Target, 2-iminobutanoate/2-iminopropanoate deaminase: MASVVRKIISTAKAPAPLGAYSQAVLVDRTMYIAGQIGIEPSSGQLVSGGVKEEAKQAFKNLGEILKAAGCDFSNVVKTTVLMADMKDFSDMNDIYGQFFKSNCPARVSFQVAALPKGARIEIEAIAIQGPIQNVPASL

Starting nanobody: DVQLVESGGGVVQPGGSLRLSCVASGYTDLLFVTGWYRQAPGKEREKVAHILWDGDTDYADSAKGRFTISRDESKNTVYLQMNSLRPEDTAAYYCRADPFFSARVYWGQGTLVTVSS

Co-folded model of the target and the binder:
Amino acid sequence: MASVVRKIISTAKAPAPLGAYSQAVLVDRTMYIAGQIGIEPSSGQLVSGGVKEEAKQAFKNLGEILKAAGCDFSNVVKTTVLMADMKDFSDMNDIYGQFFKSNCPARVSFQVAALPKGARIEIEAIAIQGPIQNVPASL
Amino acid sequence: DVQLVESGGGVVQPGGSLRLSCVASGYTDLLFVTGWYRQAPGKEREKVAHILWDGDTDYADSAKGRFTISRDESKNTVYLQMNSLRPEDTAAYYCRADPFFSARVYWGQGTLVTVSS
Repeated sequence: MASVVRKIISTAKAPAPLGAYSQAVLVDRTMYIAGQIGIEPSSGQLVSGGVKEEAKQAFKNLGEILKAAGCDFSNVVKTTVLMADMKDFSDMNDIYGQFFKSNCPARVSFQVAALPKGARIEIEAIAIQGPIQNVPASL
Repeated sequence: DVQLVESGGGVVQPGGSLRLSCVASGYTDLLFVTGWYRQAPGKEREKVAHILWDGDTDYADSAKGRFTISRDESKNTVYLQMNSLRPEDTAAYYCRADPFFSARVYWGQGTLVTVSS
């Protein structure tokens, strides 16, 4: 029986894992990406400026992990957006829509009791490595 | 989809009041957040107030204590009551709505508020 290929994805341009996890794990063509918060990689600090600045940094971190696997945001098929407070929803949407404009991933967003380091937002994603053919919506 | 139509703008003296209305039509049952933004000439658009589907409200610091956002679900209408108006409140006011299940955002065409003597 043929084994499944599993590859650890890592980049110094995204926050280093501080425990028993990987930045992303690629299984065949499916990449599972650890939740990203607005930590600036070089300082290890949560950026200031509220949910919008944190979202920008979290997406930047996600983008670097995608790039390390030869991917970009168009390869993302699922996102989970964890929020400290749903009152930030419109501000989150403003930043999110800068990265996902067409053929958008499936998305869920919800409020949680707390996020690491007191973050306002955390973004988890699933991506498909390699070329993707986008077919028109069924009639 | 969703259409948003604003009304209630006009010219008012400092210290006066205006009530803005935003009427929503279309798939309005899917809306999570509805609110008001404003844009003064040469400035970026900024949040003023918003109301969530469950009635929770949030206000920018510049609006707290002077502006009140409210909703009449039977009319699919969100209101912004603006009291103690100042010249700094002069702007185009836009209604915005964010649905639950989409990153798509809806905007109205805007209504102009001018505060001058």

The site centred on a helical stretch of the target, from Met86 to Tyr96, and the strand residue Arg107. It offered nonpolar surface at Met86 and Phe89, polar groups at Ser90 and Asn93, and charges at Lys87, Asp91 and Asp94. Residues were numbered sequentially along each chain, not by an antibody scheme. All structures and binding changes were computed, and none was checked by experiment.

## Round 1

His50Glu/Asp58Gln changed two CDR2 residues that lay against target Lys87, with His50 also hydrogen bonding to its backbone. This binder was predicted to bind more strongly than the starting design and became the template, the base for further substitutions.

Glu50 and framework Lys47 now hydrogen bonded to target Ser90, and Gln58 took over the Lys87 backbone bond. This polar network probably outweighed the contacts lost by binder Leu52, Thr57 and Asp98, though neither substitution was tested alone.

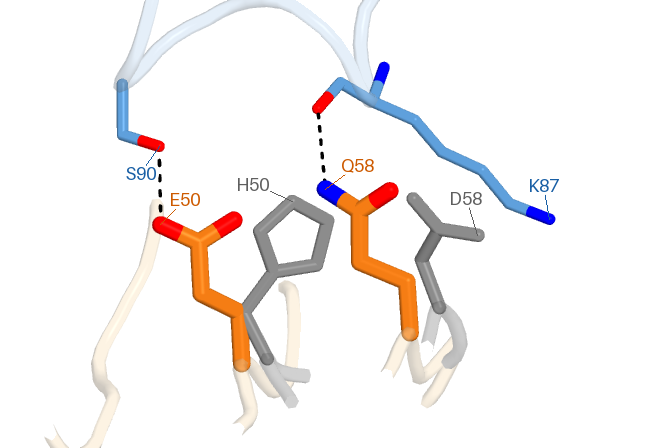
His50Glu/Asp58Gln beside target Lys87 and Ser90, with old side chains gray, new ones orange and target residues blue. In every panel, a dashed line is a polar contact in that particular model; the text counts only contacts that most of the models share.

## Round 2

Glu50Ile/Arg96Thr/Phe100Trp/Ser102Ala replaced Glu50, bonded to target Ser90, and three CDR3 residues. Arg96 had bonded to the Ser90 backbone and formed a salt bridge with target Asp94, Phe100 had grazed target Phe89 and Arg107, and Ser102's backbone had bonded to Arg107. With these substitutions, the binder was expected to bind far less avidly.

No reliable pose emerged. Removing two charged, bonding side chains was a plausible cause, but the effects could not be separated.

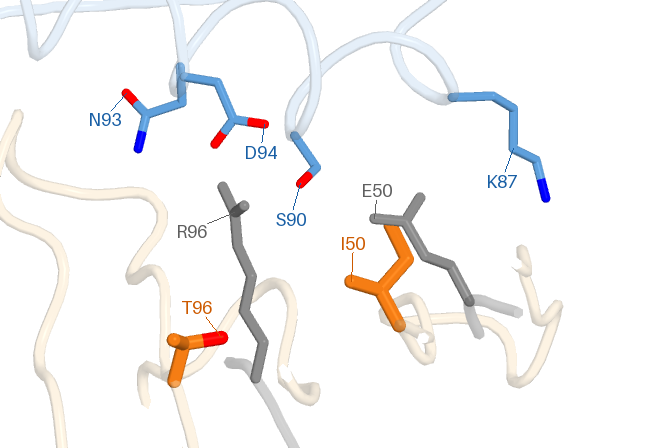
Arg96Thr and Glu50Ile with target Lys87, Ser90, Asn93 and Asp94.

## Round 3

Phe32Ala removed a CDR1 ring that rested on target Met86 and Phe89. Modelled recognition of the target improved, and this variant became the template.

Ala32 still touched Phe89, and the backbone of binder Phe100 gained a hydrogen bond to target Arg107. The smaller side chain may have let CDR3 settle closer.

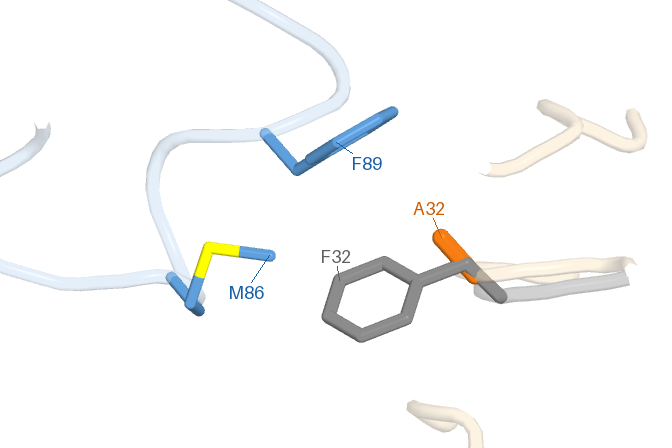
Phe32Ala with target Met86 and Phe89.

## Round 4

Glu50Leu/Trp53Leu replaced the carboxylate bonded to target Ser90 and a CDR2 ring lying on target Met86. Introduced into the template, the pair produced a large predicted loss in binding.

Leu50 only brushed Lys87 and Ser90, and Leu53 made no lasting contact. Binder Asp98 regained a bond to Ser90, but Lys47, Gln58 and Phe100 lost their hydrogen bonds. Leucine cannot accept a bond from serine, which may have undone the network, although the missing ring could also have contributed.

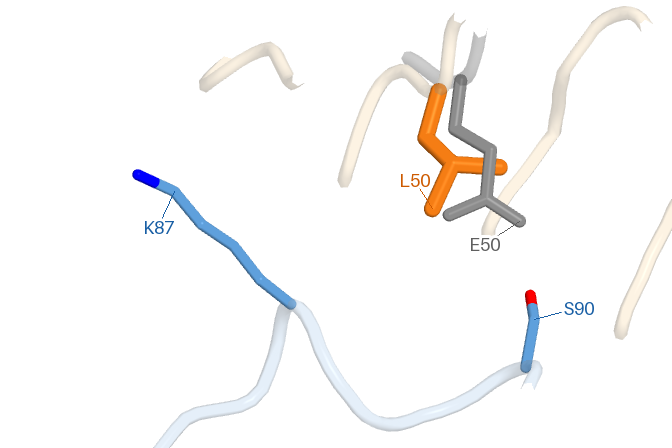
Glu50Leu with target Lys87 and Ser90.

## Round 5

Trp53Phe put a smaller ring in place of the one covering target Met86. This binder was predicted to bind about as strongly as the template, which was kept.

Phe53 reached both Met86 and Phe89, while binder Ala32 lost its Phe89 contact and Phe100 its Arg107 bond. Either aromatic residue seemed to suit this nonpolar patch.

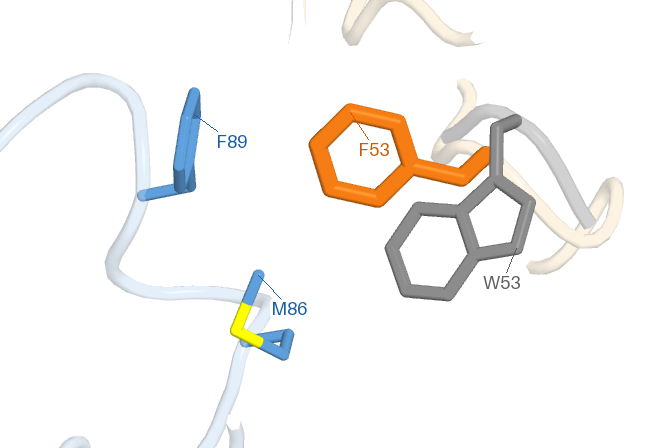
Trp53Phe with target Met86 and Phe89.

## Round 6

Asp98Leu replaced a CDR3 residue that sat against target Phe89 and Ser90 and hydrogen bonded to Asn93. With this substitution, the modelled binder bound far less avidly.

It could not be placed with confidence. Leucine is close to aspartate in size, so the loss suggested that the polar group facing Asn93 mattered more than filling the space.

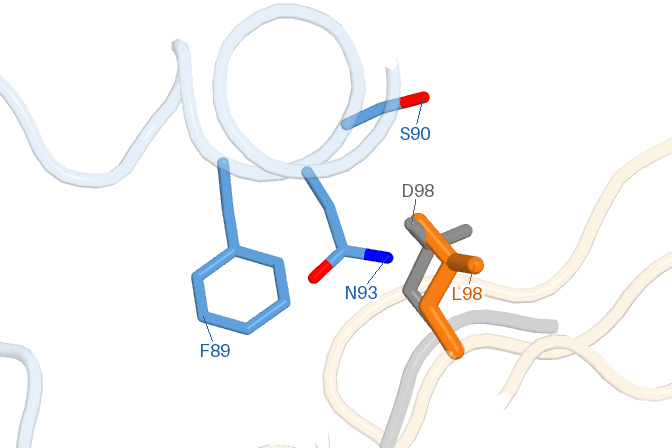
Asp98Leu with target Phe89, Ser90 and Asn93.

## Round 7

Glu50Leu/Asp56Asn removed two CDR2 charges, one bonded to target Ser90 and the other lying against target Lys87. Predicted recognition was much poorer than in the template.

Leu50 and Asn56 only skimmed those partners. Binder Asp98 again picked up Ser90, while Lys47 lost its bond there and Gln58 left Lys87. The resemblance to round 4 pointed to the shared Glu50Leu, though weaker attraction to the lysine may have added to the loss.

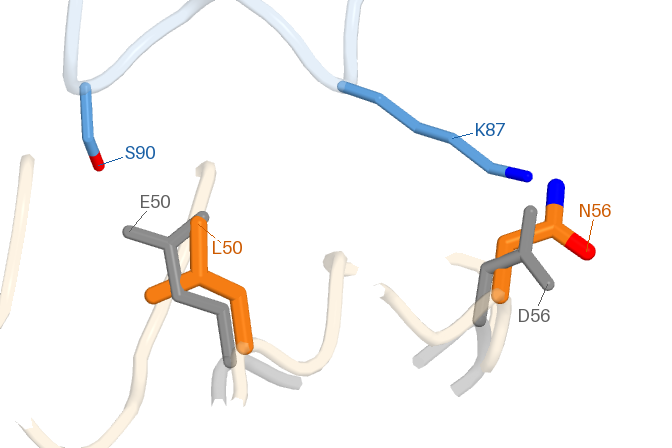
Glu50Leu/Asp56Asn with target Lys87 and Ser90.

## Round 8

Arg96Asn shortened the binder side chain that bonded to the target's Ser90 backbone and paired with Asp94. It produced a large loss in computed binding.

The complex had no dependable pose. Asparagine, like threonine in round 2, is polar but lacks the reach and positive charge that the salt bridge probably required.

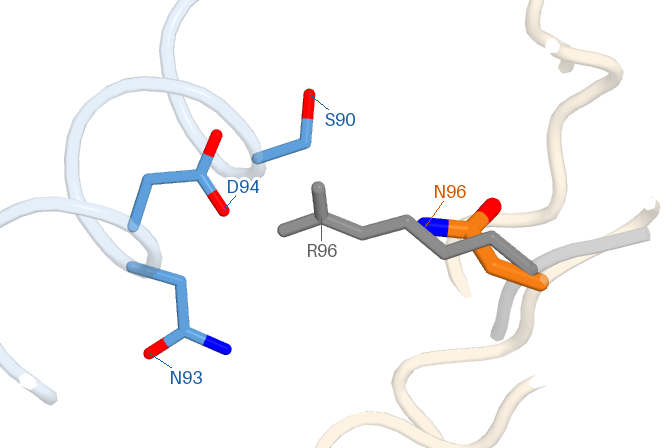
Arg96Asn, laid onto the template's pose, with target Ser90, Asn93 and Asp94.

## Round 9

Phe101His/Val105Ala changed CDR3 residues that lightly touched target Arg107 and Asn93, respectively. This binder was expected to bind about as strongly as the template and was not carried forward.

His101 stayed marginal, Ala105 had no persistent contact, and the backbone of binder Ser102 gained a bond to Asn93. Neither original side chain appeared to contribute much.

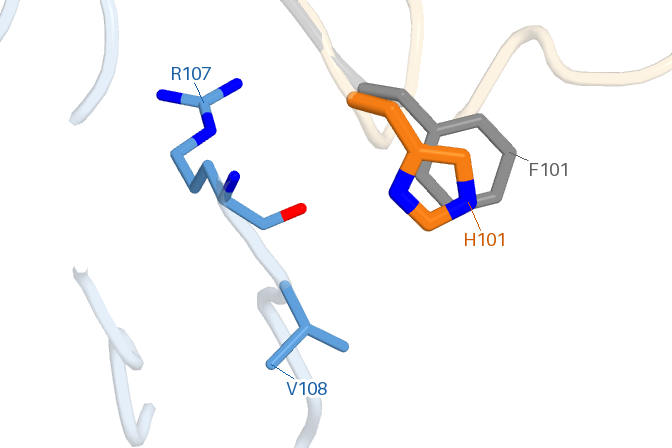
Phe101His with target Arg107 and Val108.

## Round 10

Phe100Gly removed the binder ring resting on target Met86, at a position whose backbone bonded to Arg107. With glycine there, the binder was predicted to bind far less avidly.

No trustworthy pose was found. Glycine can still make backbone bonds, so lost nonpolar contact or a looser loop was the likelier cause.

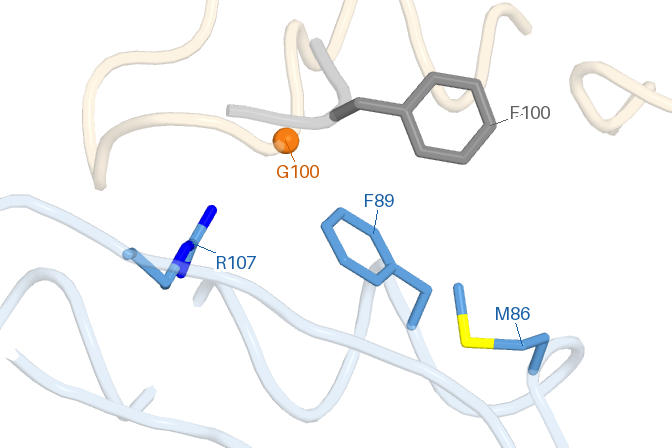
Phe100Gly with target Met86, Phe89 and Arg107.

## Round 11

Gln58Glu/Asp98His/Phe100Gln/Ala103Thr altered the binder's contacts with target Lys87 (Gln58), Phe89, Ser90 and Asn93 (Asp98), Met86 and Arg107 (Phe100), and Tyr96 (Ala103). Modelled recognition was far poorer than in the template.

The pose was uncertain. Positions 98 and 100 had each proved sensitive alone, so this result said little about Glu58 or Thr103.

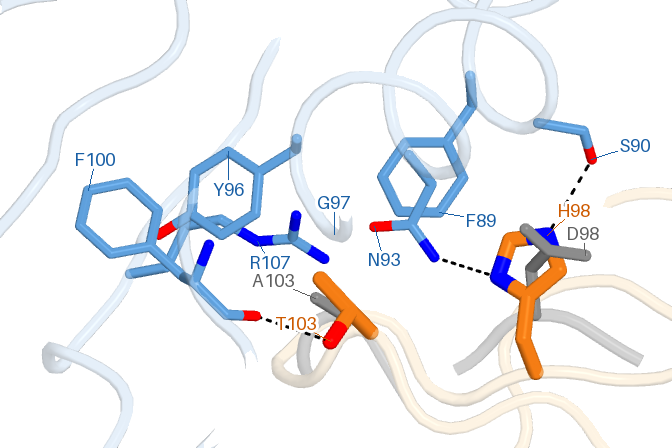
Ala103Thr and Asp98His with target Phe89, Ser90, Asn93, Tyr96, Gly97, Phe100 and Arg107.

## Round 12

Val33Gln/Ser102Gly/Ala103Gln/Val105Asp replaced valines that grazed target Phe89 and Asn93, the serine whose backbone bonded to Arg107, and the alanine against Tyr96. Together they produced a large predicted loss in binding.

No convincing complex formed. Larger or more polar groups may have fitted poorly beside the target's aromatic rings, but no single substitution could be blamed.

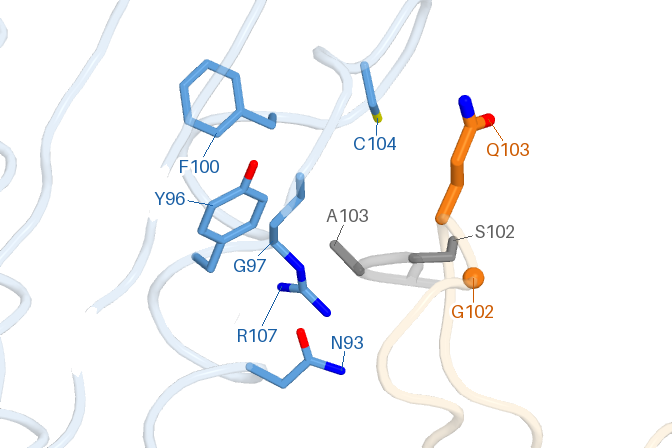
Ala103Gln and Ser102Gly, laid onto the template's pose, with target Asn93, Tyr96, Gly97, Phe100, Cys104 and Arg107.

## Round 13

Ser102Gly was evaluated alone, at a position whose backbone bonded to target Arg107. This binder was computed to bind about as strongly as the template, which stayed in place.

Gly102 kept the bond, which needed no side chain. This substitution alone was therefore unlikely to explain round 12.

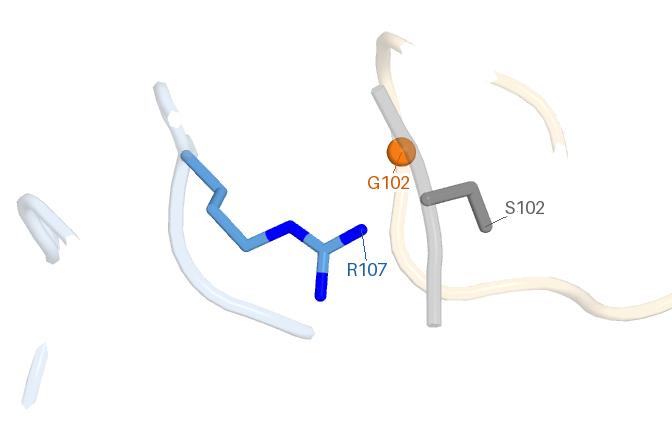
Ser102Gly with target Arg107.

## Round 14

Asp98Leu/Ala103His replaced the aspartate bonded to target Asn93 and the alanine touching target Tyr96. With this pair, the binder was expected to bind much less avidly.

Its placement was unreliable. Asp98Leu had done the same alone, so His103 offered no rescue and its own effect remained unknown.

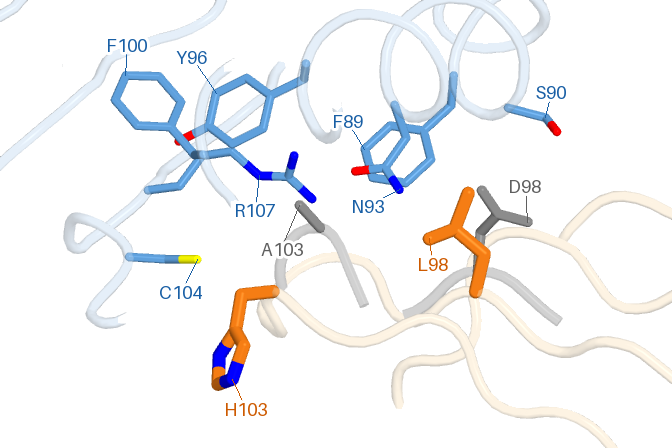
Asp98Leu/Ala103His with target Phe89, Ser90, Asn93, Tyr96, Phe100, Cys104 and Arg107.

## Round 15

Phe101His/Ala103Gly/Arg104Pro/Val105Ala rewrote the end of CDR3. Phe101 and Val105 had brushed target Arg107 and Asn93, Ala103 had rested on Tyr96, and Arg104 had made no stable contact. Predicted recognition improved, and this variant became the template.

The backbones of His101 and Gly103 bonded to Arg107 and Asn93, respectively, while Pro104 and Ala105 lightly touched Asn93. Binder Ser102 gave up Arg107, hydrogen bonded to target Tyr96 and the Pro105 backbone, and lay against Cys104. Since Phe101His/Val105Ala had been neutral, flexible glycine beside rigid proline may have reshaped the loop, perhaps helped by the other two substitutions.

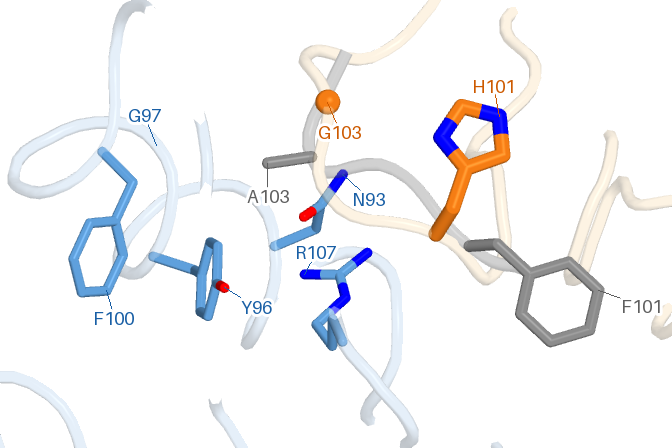
Ala103Gly and Phe101His with target Asn93, Tyr96, Gly97, Phe100 and Arg107.

## Round 16

Glu50Tyr replaced the carboxylate bonded to target Ser90 with an aromatic side chain. It produced a large loss in modelled binding.

Tyr50 leaned on Ser90 without hydrogen bonding. Binder Tyr37, Phe100 and Pro104 gained contacts, but Ala32, Leu52 and Gln58 lost theirs with target Phe89, Met86 and Lys87, respectively. The ring probably shifted the binder as well as sacrificing the bond.

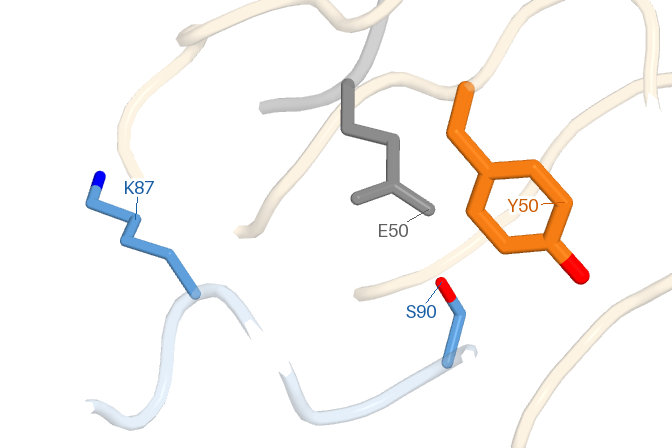
Glu50Tyr with target Lys87 and Ser90.

## The final design

The best design came from round 15 and carried Phe32Ala/His50Glu/Asp58Gln/Phe101His/Ala103Gly/Arg104Pro/Val105Ala. It was predicted to bind far better than the starting nanobody, with moderate confidence in the interface.

Final sequence: DVQLVESGGGVVQPGGSLRLSCVASGYTDLLAVTGWYRQAPGKEREKVAEILWDGDTQYADSAKGRFTISRDESKNTVYLQMNSLRPEDTAAYYCRADPFHSGPAYWGQGTLVTVSS

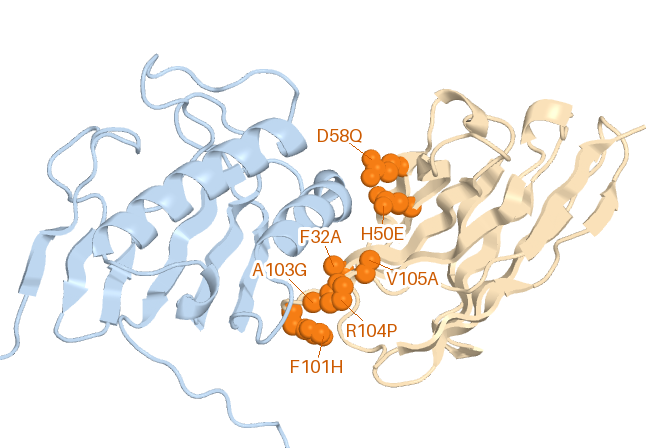
The final complex, with the target pale blue, the binder pale orange and side chains that differ from the start as orange spheres.

## What the target wants

Along the target's helical face, the predictions favored matched polar side chains: binder Glu50 at Ser90, Asp98 at Asn93, and a long, positive Arg96 at Asp94. Binder Lys47 paired with target Asp91, while Asp56 and Gln58 met Lys87.

Around target Met86 and Phe89, they favored nonpolar cover, with an aromatic residue at binder position 53, phenylalanine retained at 100 and a small residue at 32. They also favored a CDR3 containing Gly103 and Pro104, which offered backbone bonds to target Arg107 and Asn93 and brought Ser102 to Tyr96.

The changes to avoid, by these predictions, were tyrosine and probably aliphatic residues at binder position 50, short neutral residues at 96, leucine at 98 and glycine at 100. Larger residues at 103 appeared only in poorly performing combinations, so the case against them remained tentative.